The target is general transcription and DNA repair factor IIH subunit TFB5 from Didymosphaeriaceae, possibly a single domain of it.

Target sequence: MVKAVPGVLVKCDPSIKALILNLDKEFGNQYVIEDLGDEEHLLVKNDRIQELKRRVQEEISKRIETKLDEDE

Starting antibody Fv, numbered sequentially along each chain: VH: DVKLVESGGGLVKLGGSLKLSCAASGFTFSDHSMSWVRQTPEKRLELVATILNFEGITYHPDTMKGRFTISRDNAKNTLYLQMSSLKSEDTALYYCARAQSSQITPLDYWGQGTTLTVSS VL: DVVMTQTPLSLPVSLGDPASISCRSSQSLLHSNGNTDLHWYLQKPGQSPKLLIYKVSNRASGVPDKFSGSGSGTDFTLKISRVEAEDQGVYFCSQGFILSITFGGGTKLEIK

Co-folded model of the target and the binder:
Amino acid sequence: MVKAVPGVLVKCDPSIKALILNLDKEFGNQYVIEDLGDEEHLLVKNDRIQELKRRVQEEISKRIETKLDEDE
Amino acid sequence: DVKLVESGGGLVKLGGSLKLSCAASGFTFSDHSMSWVRQTPEKRLELVATILNFEGITYHPDTMKGRFTISRDNAKNTLYLQMSSLKSEDTALYYCARAQSSQITPLDYWGQGTTLTVSS
Amino acid sequence: DVVMTQTPLSLPVSLGDPASISCRSSQSLLHSNGNTDLHWYLQKPGQSPKLLIYKVSNRASGVPDKFSGSGSGTDFTLKISRVEAEDQGVYFCSQGFILSITFGGGTKLEIK
Repeated sequence: MVKAVPGVLVKCDPSIKALILNLDKEFGNQYVIEDLGDEEHLLVKNDRIQELKRRVQEEISKRIETKLDEDE
Repeated sequence: DVKLVESGGGLVKLGGSLKLSCAASGFTFSDHSMSWVRQTPEKRLELVATILNFEGITYHPDTMKGRFTISRDNAKNTLYLQMSSLKSEDTALYYCARAQSSQITPLDYWGQGTTLTVSS
Repeated sequence: DVVMTQTPLSLPVSLGDPASISCRSSQSLLHSNGNTDLHWYLQKPGQSPKLLIYKVSNRASGVPDKFSGSGSGTDFTLKISRVEAEDQGVYFCSQGFILSITFGGGTKLEIK
């Protein structure tokens, strides 16, 4: 048994998957083990999923704030 | 058989609070994002809140932000809406709605709705 | 928010005639992944809304092929080839762009 990276299969909306992939790229590829090639699934590092959740929630909140400013 | 049953509606005074519930059955609840959508007396449909299947991440439109909190209990197959600081414009029929598997839209199943009336 | 504008607001139709409902969005609904989350719902009298058409042109389960959806970008159309009494109700278009869900104002279809 050689170096296994524990992962969690994440099933989510394509727009959320795209957001996760962008965050992963932005933060040095620390979240995603593998993009499974479909629109809905990602393999995410088990020990990083709670941090990823926080960053996704923060990014959604930021988009709401930016949108309010632009609407004005 | 997919079933969504809202409850908890009623008459509430201005500035009051109320918690709505939606009991889900007939599908794997945790696989689906869920939404509350209200229908005003003018028959317009408005999103109130969405909770994703992914880690329970939530979204509220600006007009609902800070007053309404969506939550879910996957062990009980139940969706919730905590409402506070109620205004007359919150009077509506509140629907629990399920998104297609893993998606945010479309909303492929809607409950019967529960009525909230906000009085002065 | 993306504003969805439906026309007409009221659509009286004779039995057996075709019907057409327009939905226009305030910005393009074409996502970078090629998807367009434009959906149609029907609310029959006294009932909850039900999904009719999803992602522009896909009929939901159990929806007859007399219903068809088309369009792209900002302009979308729902067509009913032959209107029957059971088709009466309010038709809503909807979009889900960037986690925001908004609905058109509805089109009430009635038999004359």

Every structure and every change in binding described here is a computer prediction, and nothing has been measured at the bench.

Step 1 makes the edit heavy-chain T58→N in CDR-H2, which is expected to hurt binding relative to the starting design, the initial reference. A small, branched hydroxyl side chain gives way to an amide. Neither design can be placed on the target with confidence, so no contact explains the difference, and the edit is dropped.

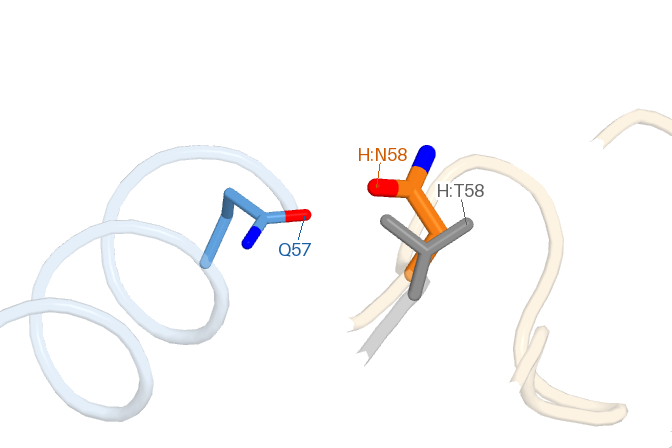
Heavy-chain T58→N is shown with target Q57, with the old side chain in gray, the new one in orange and the target in blue. In every panel, a dashed line is a polar contact in that particular model; the discussion ignores those that don't recur across predictions.

Step 2 combines heavy-chain N53→S and I57→L in CDR-H2 with heavy-chain S101→G in CDR-H3. Together they are expected to hurt. They shorten a polar side chain, shift the branch of a hydrophobic one and free up the backbone, but the binding mode stays uncertain and none can be singled out. The reference is unchanged.

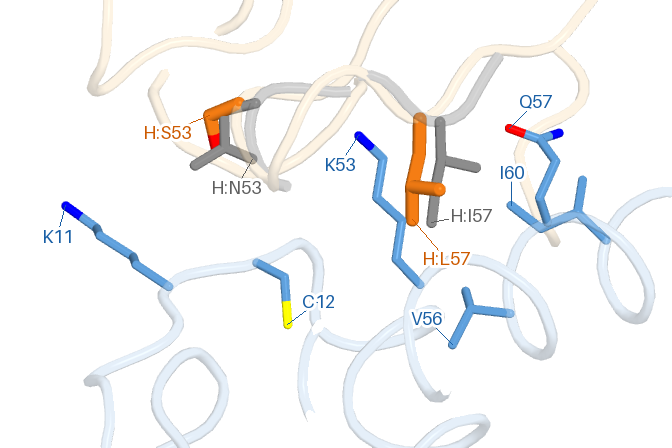
Heavy-chain I57→L and N53→S are shown with target K11, C12, K53, V56, Q57 and I60.

In step 3, heavy-chain S102→G is expected to hurt. Glycine removes a hydroxyl from CDR-H3 and allows the loop more freedom. Either could matter, though there is no dependable structure to check them against. The serine stays.

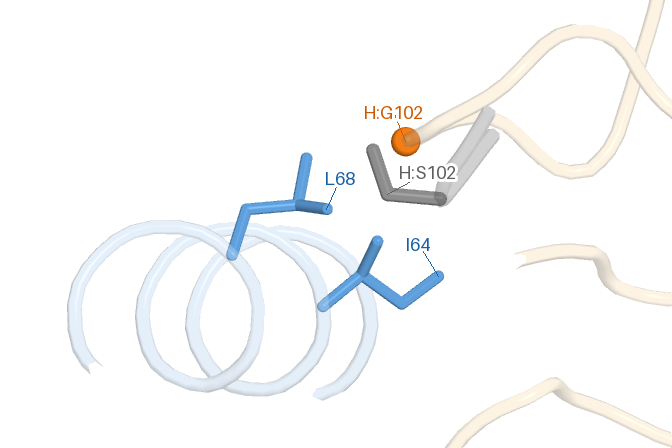
Heavy-chain S102→G is shown with target I64 and L68, the old binder laid onto the new pose.

Step 4 tests heavy-chain N53→Y, and the expectation is that it hurts. A large aromatic ring replaces a compact amide in CDR-H2. The antibody still has no clear placement, which leaves the cause open, and the tyrosine is discarded.

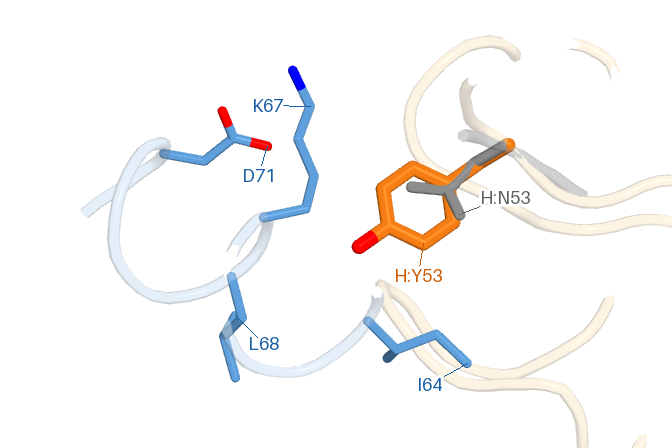
Heavy-chain N53→Y is shown with target I64, K67, L68 and D71, the old binder laid onto the new pose.

Heavy-chain I57→M, in step 5, is also expected to hurt. Methionine keeps this CDR-H2 position hydrophobic while making it longer and more flexible. Reliable contacts are lacking on both sides of the comparison, so the starting design remains the reference without a structural explanation.

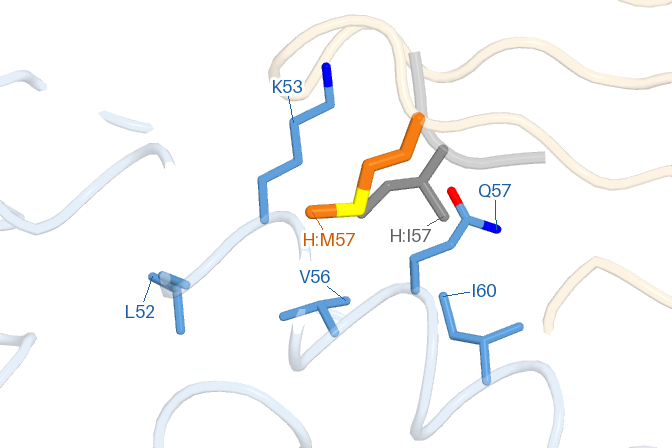
Heavy-chain I57→M is shown with target L52, K53, V56, Q57 and I60.

Step 6 rewrites a stretch of CDR-H2 with heavy-chain L52→Y, N53→L and F54→I, and is expected to make little difference. Unlike the reference, this variant has contacts clear enough to read. Heavy-chain Y52 lies against target D13 and I16. Heavy-chain L53 meets target C12 and D13, and its backbone hydrogen-bonds to D13. Heavy-chain I54 settles among target V10, C12, I16 and K53. This largely hydrophobic patch is a plausible partner for such side chains, yet the contacts bring no predicted advantage, and the edits are not kept.

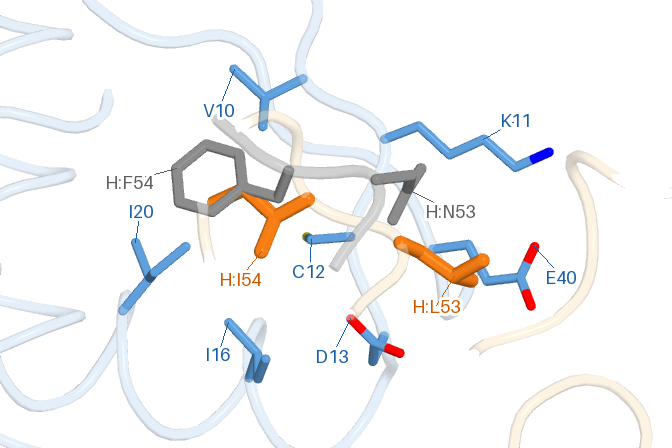
Heavy-chain F54→I and N53→L are shown with target V10, K11, C12, D13, I16, I20 and E40.

Step 7 makes the edit light-chain I98→L in CDR-L3. It is expected to help greatly. Where the isoleucine version has no trustworthy placement, the leucine rests against I60, R63 and I64 on a target helix. The two isoleucines and the aliphatic stem of the arginine offer a good surface for a nonpolar side chain. Leucine has the same size as isoleucine but branches one carbon farther from the backbone, so the gain probably comes from shape, either in the fit to the helix or in the conformation of the loop. This design becomes the reference.

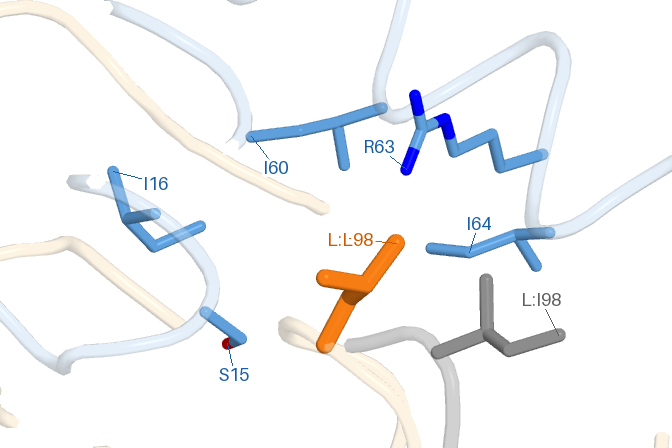
Light-chain I98→L is shown with target S15, I16, I60, R63 and I64, the old binder laid onto the new pose.

Step 8 changes the neighboring residue, light-chain L99→V, and is expected to help. Both side chains contact target I60, so the differences lie elsewhere. Heavy-chain F54 picks up target L52 and V56, and heavy-chain S102 gains a hydrogen bond to the backbone of target C12. Meanwhile, the heavy-chain T58 backbone loses its hydrogen bond to target Q57, and light-chain L98 and S100 lose contact with target I64. One reading is that the smaller valine lets the antibody shift a little, seating the heavy-chain phenylalanine more fully on hydrophobic surface. The valine joins light-chain L98 in the reference.

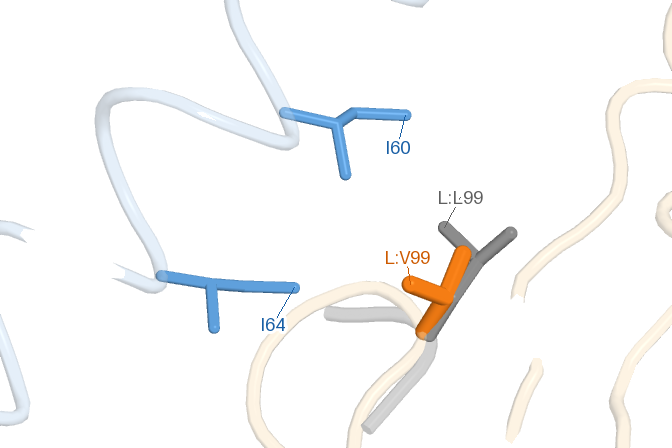
Light-chain L99→V is shown with target I60 and I64.

In step 9, heavy-chain N53→D and I57→S are paired with light-chain Q27→W in CDR-L1, a set expected to hurt badly. In the reference, heavy-chain N53 hydrogen-bonds to the backbone of target K11, and heavy-chain I57 lies across target K53, V56 and Q57. Light-chain Q27 hydrogen-bonds to the backbone of target K67 and touches K67 and D71. The variant can no longer be placed reliably. Aspartate lacks the amide hydrogen-bond donor, serine gives up hydrophobic surface, and tryptophan brings bulk to a polar site. Any of these could contribute, and all are dropped.

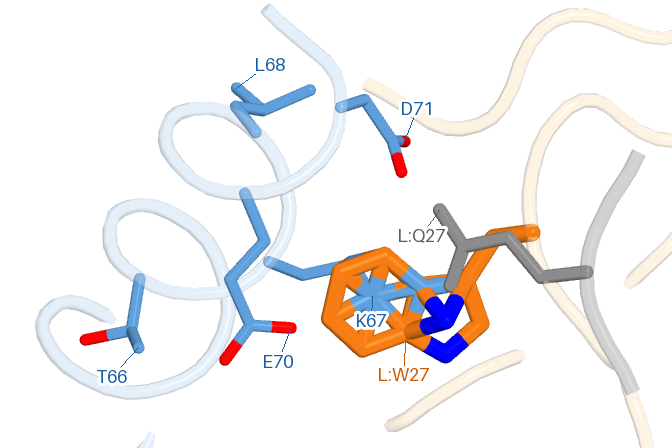
Light-chain Q27→W is shown with target T66, K67, L68, E70 and D71.

Step 10 brings together heavy-chain L52→V, heavy-chain Y59→F and light-chain S28→T. These are expected to hurt severely. Beforehand, heavy-chain L52 contacts target I16, heavy-chain Y59 contacts target I64, and the light-chain S28 backbone hydrogen-bonds to target K67. Afterward, no clear binding mode remains. Each edit looks conservative, but valine has less reach, phenylalanine lacks the hydroxyl, and threonine adds a branch beside the backbone. Their effects cannot be separated, and the reference stands.

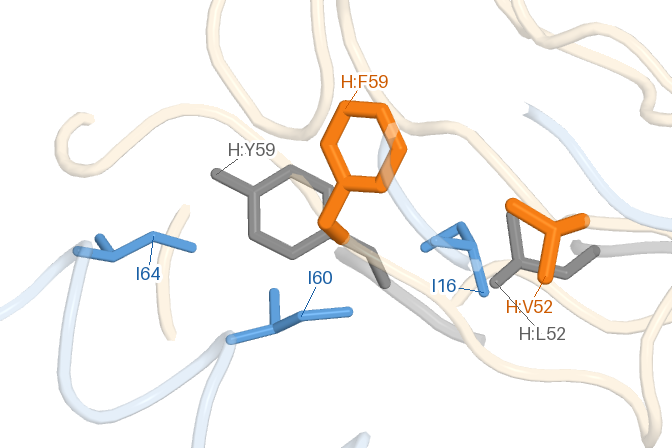
Heavy-chain Y59→F and L52→V are shown with target I16, I60 and I64.

Step 11 tries heavy-chain I104→L in CDR-H3, which is expected to hurt. Like the isoleucine, the leucine sits against target D13 and I16 and hydrogen-bonds to D13 through its backbone. Farther away, heavy-chain S102 loses its bond to the target C12 backbone and heavy-chain F54 leaves target I49, while the heavy-chain T58 backbone regains its bond to target Q57. The branch next to the backbone in isoleucine may help hold CDR-H3 in shape. The same swap thus has opposite predicted effects in CDR-L3 and CDR-H3, and here isoleucine is retained.

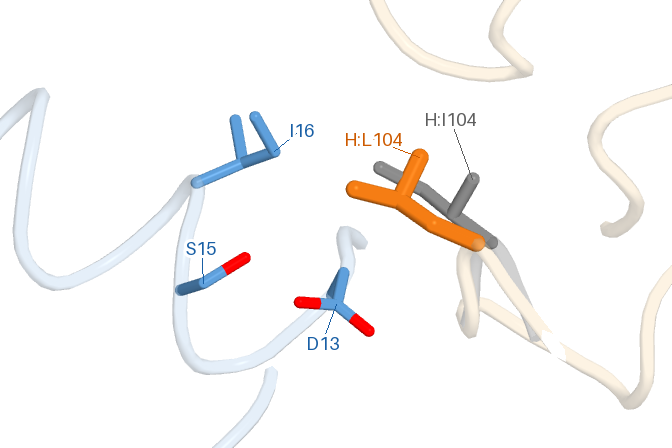
Heavy-chain I104→L is shown with target D13, S15 and I16.

Step 12 combines heavy-chain S102→G with light-chain H31→Q and D37→Y in CDR-L1, and is expected to hurt a great deal. The serine nestles against target K11 and C12 and hydrogen-bonds to the C12 backbone and to E40. Glycine keeps only the main-chain bond shared with target D13. Light-chain position 31 has no lasting target contact in either form, and Y37 merely grazes target P14, where the aspartate had no steady partner.

New hydrogen bonds form from heavy-chain S101 to target K11 and from heavy-chain Q103 to target E40, but light-chain F97 comes away from target R63, I64 and K67. The missing hydroxyl is a plausible cause, in keeping with step 3, although the light-chain edits may share responsibility. None is carried forward.

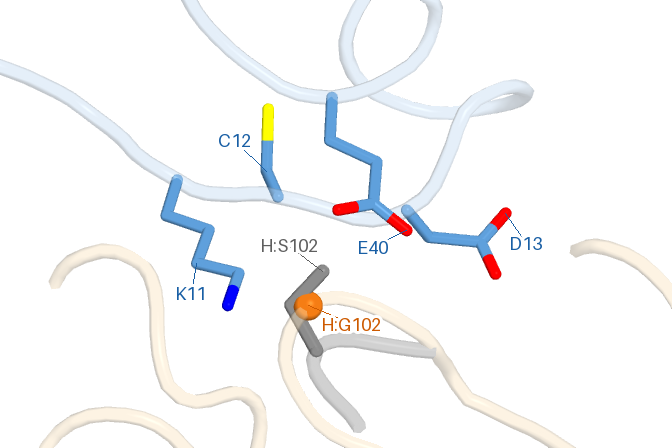
Heavy-chain S102→G is shown with target K11, C12, D13 and E40.

Step 13 makes the edits heavy-chain G56→D, heavy-chain T58→Q and light-chain Q27→E. The combination is expected to help. Neither heavy-chain position touches the target consistently, before or after. At light-chain position 27, glutamate gives up the glutamine's hydrogen bond to the target K67 backbone and its contact with D71, but stays against K67 and forms a salt bridge with it. That charge pairing is the most visible explanation, though the heavy-chain edits could act indirectly through CDR-H2. All three enter the reference.

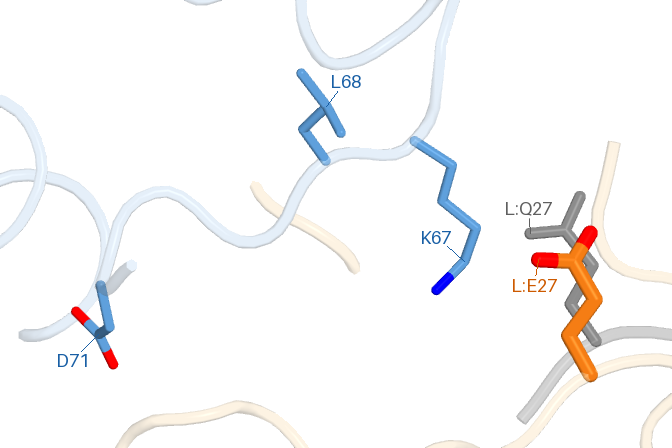
Light-chain Q27→E is shown with target K67, L68 and D71.

For step 14, the edits are heavy-chain Y59→R, heavy-chain I104→L and light-chain F97→K, and they are expected to hurt sharply. In the reference, heavy-chain Y59 just brushes target I64, heavy-chain I104 holds its contacts with target D13 and I16, and light-chain F97 covers target I64, K67 and L68. The variant has no dependable placement. Replacing aromatic rings with positive charges probably suits this hydrophobic stretch poorly, especially with target R63 and K67 nearby. The leucine is already unfavorable alone in step 11, so the charges cannot take all the blame. The set is rejected.

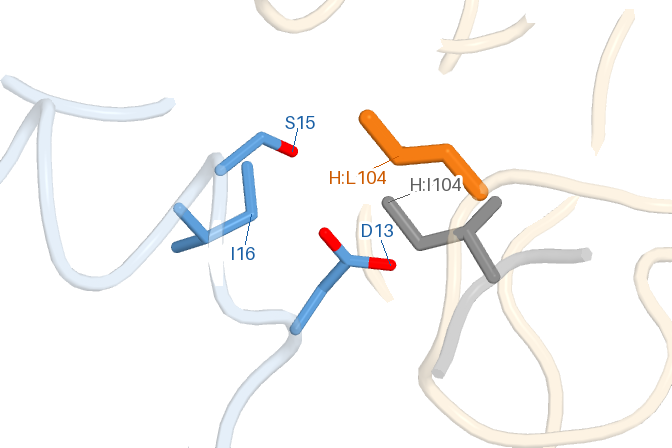
Heavy-chain I104→L is shown with target D13, S15 and I16.

Step 15 makes the edit heavy-chain E55→G in CDR-H2. This is expected to hurt substantially. The glutamate lies along target I49 and K53 and hydrogen-bonds to Q50, while its backbone bonds to K53. Glycine keeps only a glancing contact with K53. Heavy-chain I57 also loses target K53, and new contacts from heavy-chain F54 to target K53 and from heavy-chain Y59 to target I64 do not compensate. Glutamate seems to supply both a stem for packing and a polar tip, and glycine may loosen the loop as well. The edit is dropped.

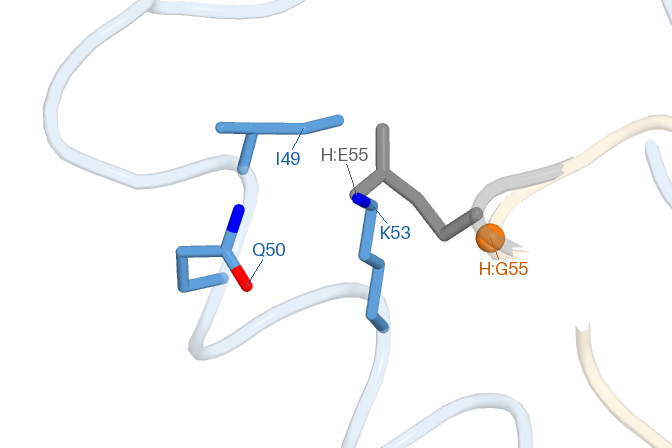
Heavy-chain E55→G is shown with target I49, Q50 and K53.

The best design overall is the reference from step 13, carrying heavy-chain G56→D and T58→Q and light-chain Q27→E, I98→L and L99→V. It is predicted to bind far better than the start, with moderate confidence in the modelled interface.

Final sequence: VH: DVKLVESGGGLVKLGGSLKLSCAASGFTFSDHSMSWVRQTPEKRLELVATILNFEDIQYHPDTMKGRFTISRDNAKNTLYLQMSSLKSEDTALYYCARAQSSQITPLDYWGQGTTLTVSS VL: DVVMTQTPLSLPVSLGDPASISCRSSESLLHSNGNTDLHWYLQKPGQSPKLLIYKVSNRASGVPDKFSGSGSGTDFTLKISRVEAEDQGVYFCSQGFLVSITFGGGTKLEIK

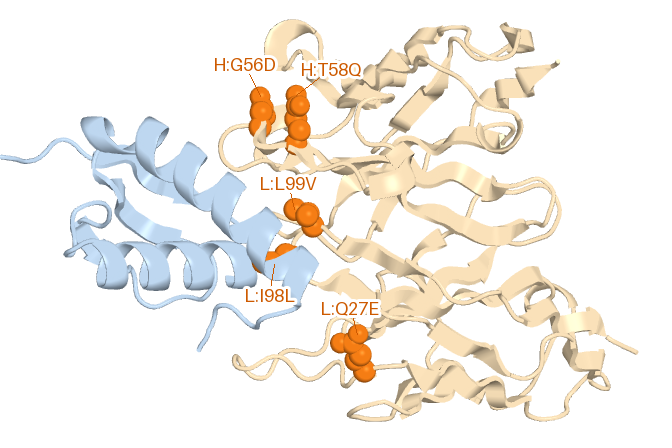
The whole final complex is shown with the target in pale blue, the binder in pale orange and the side chains that differ from the start as orange spheres.

Against this target, the predictions favor well-shaped hydrophobic side chains bordered by specific polar contacts. In CDR-L3, light-chain F97, L98 and V99 cover target I60, R63, I64, K67 and L68, with leucine preferred to isoleucine at 98 and valine to leucine at 99. In CDR-H2, heavy-chain F54 rests on target V10, I16, I20, L52 and V56, flanked by heavy-chain L52 on target I16 and heavy-chain I57 on target K53, V56 and Q57. In CDR-H3, isoleucine is favored at heavy-chain 104, against target D13 and I16.

The favored polar residues are a glutamate at heavy-chain 55 for target Q50 and K53, an amide at heavy-chain 53 for the target K11 backbone, and a small hydroxyl at heavy-chain 102 for target C12 and E40. A glutamate at light-chain 27 pairs with target K67, though it is tested only alongside other edits.

The predictions argue most directly against glycine at heavy-chain 55 or 102 and leucine at heavy-chain 104. With less certainty, because the evidence comes from combined edits, they also disfavor shrinking heavy-chain L52 or I57, adding bulk at light-chain 27, and putting positive charges in place of the aromatic rings near target I64.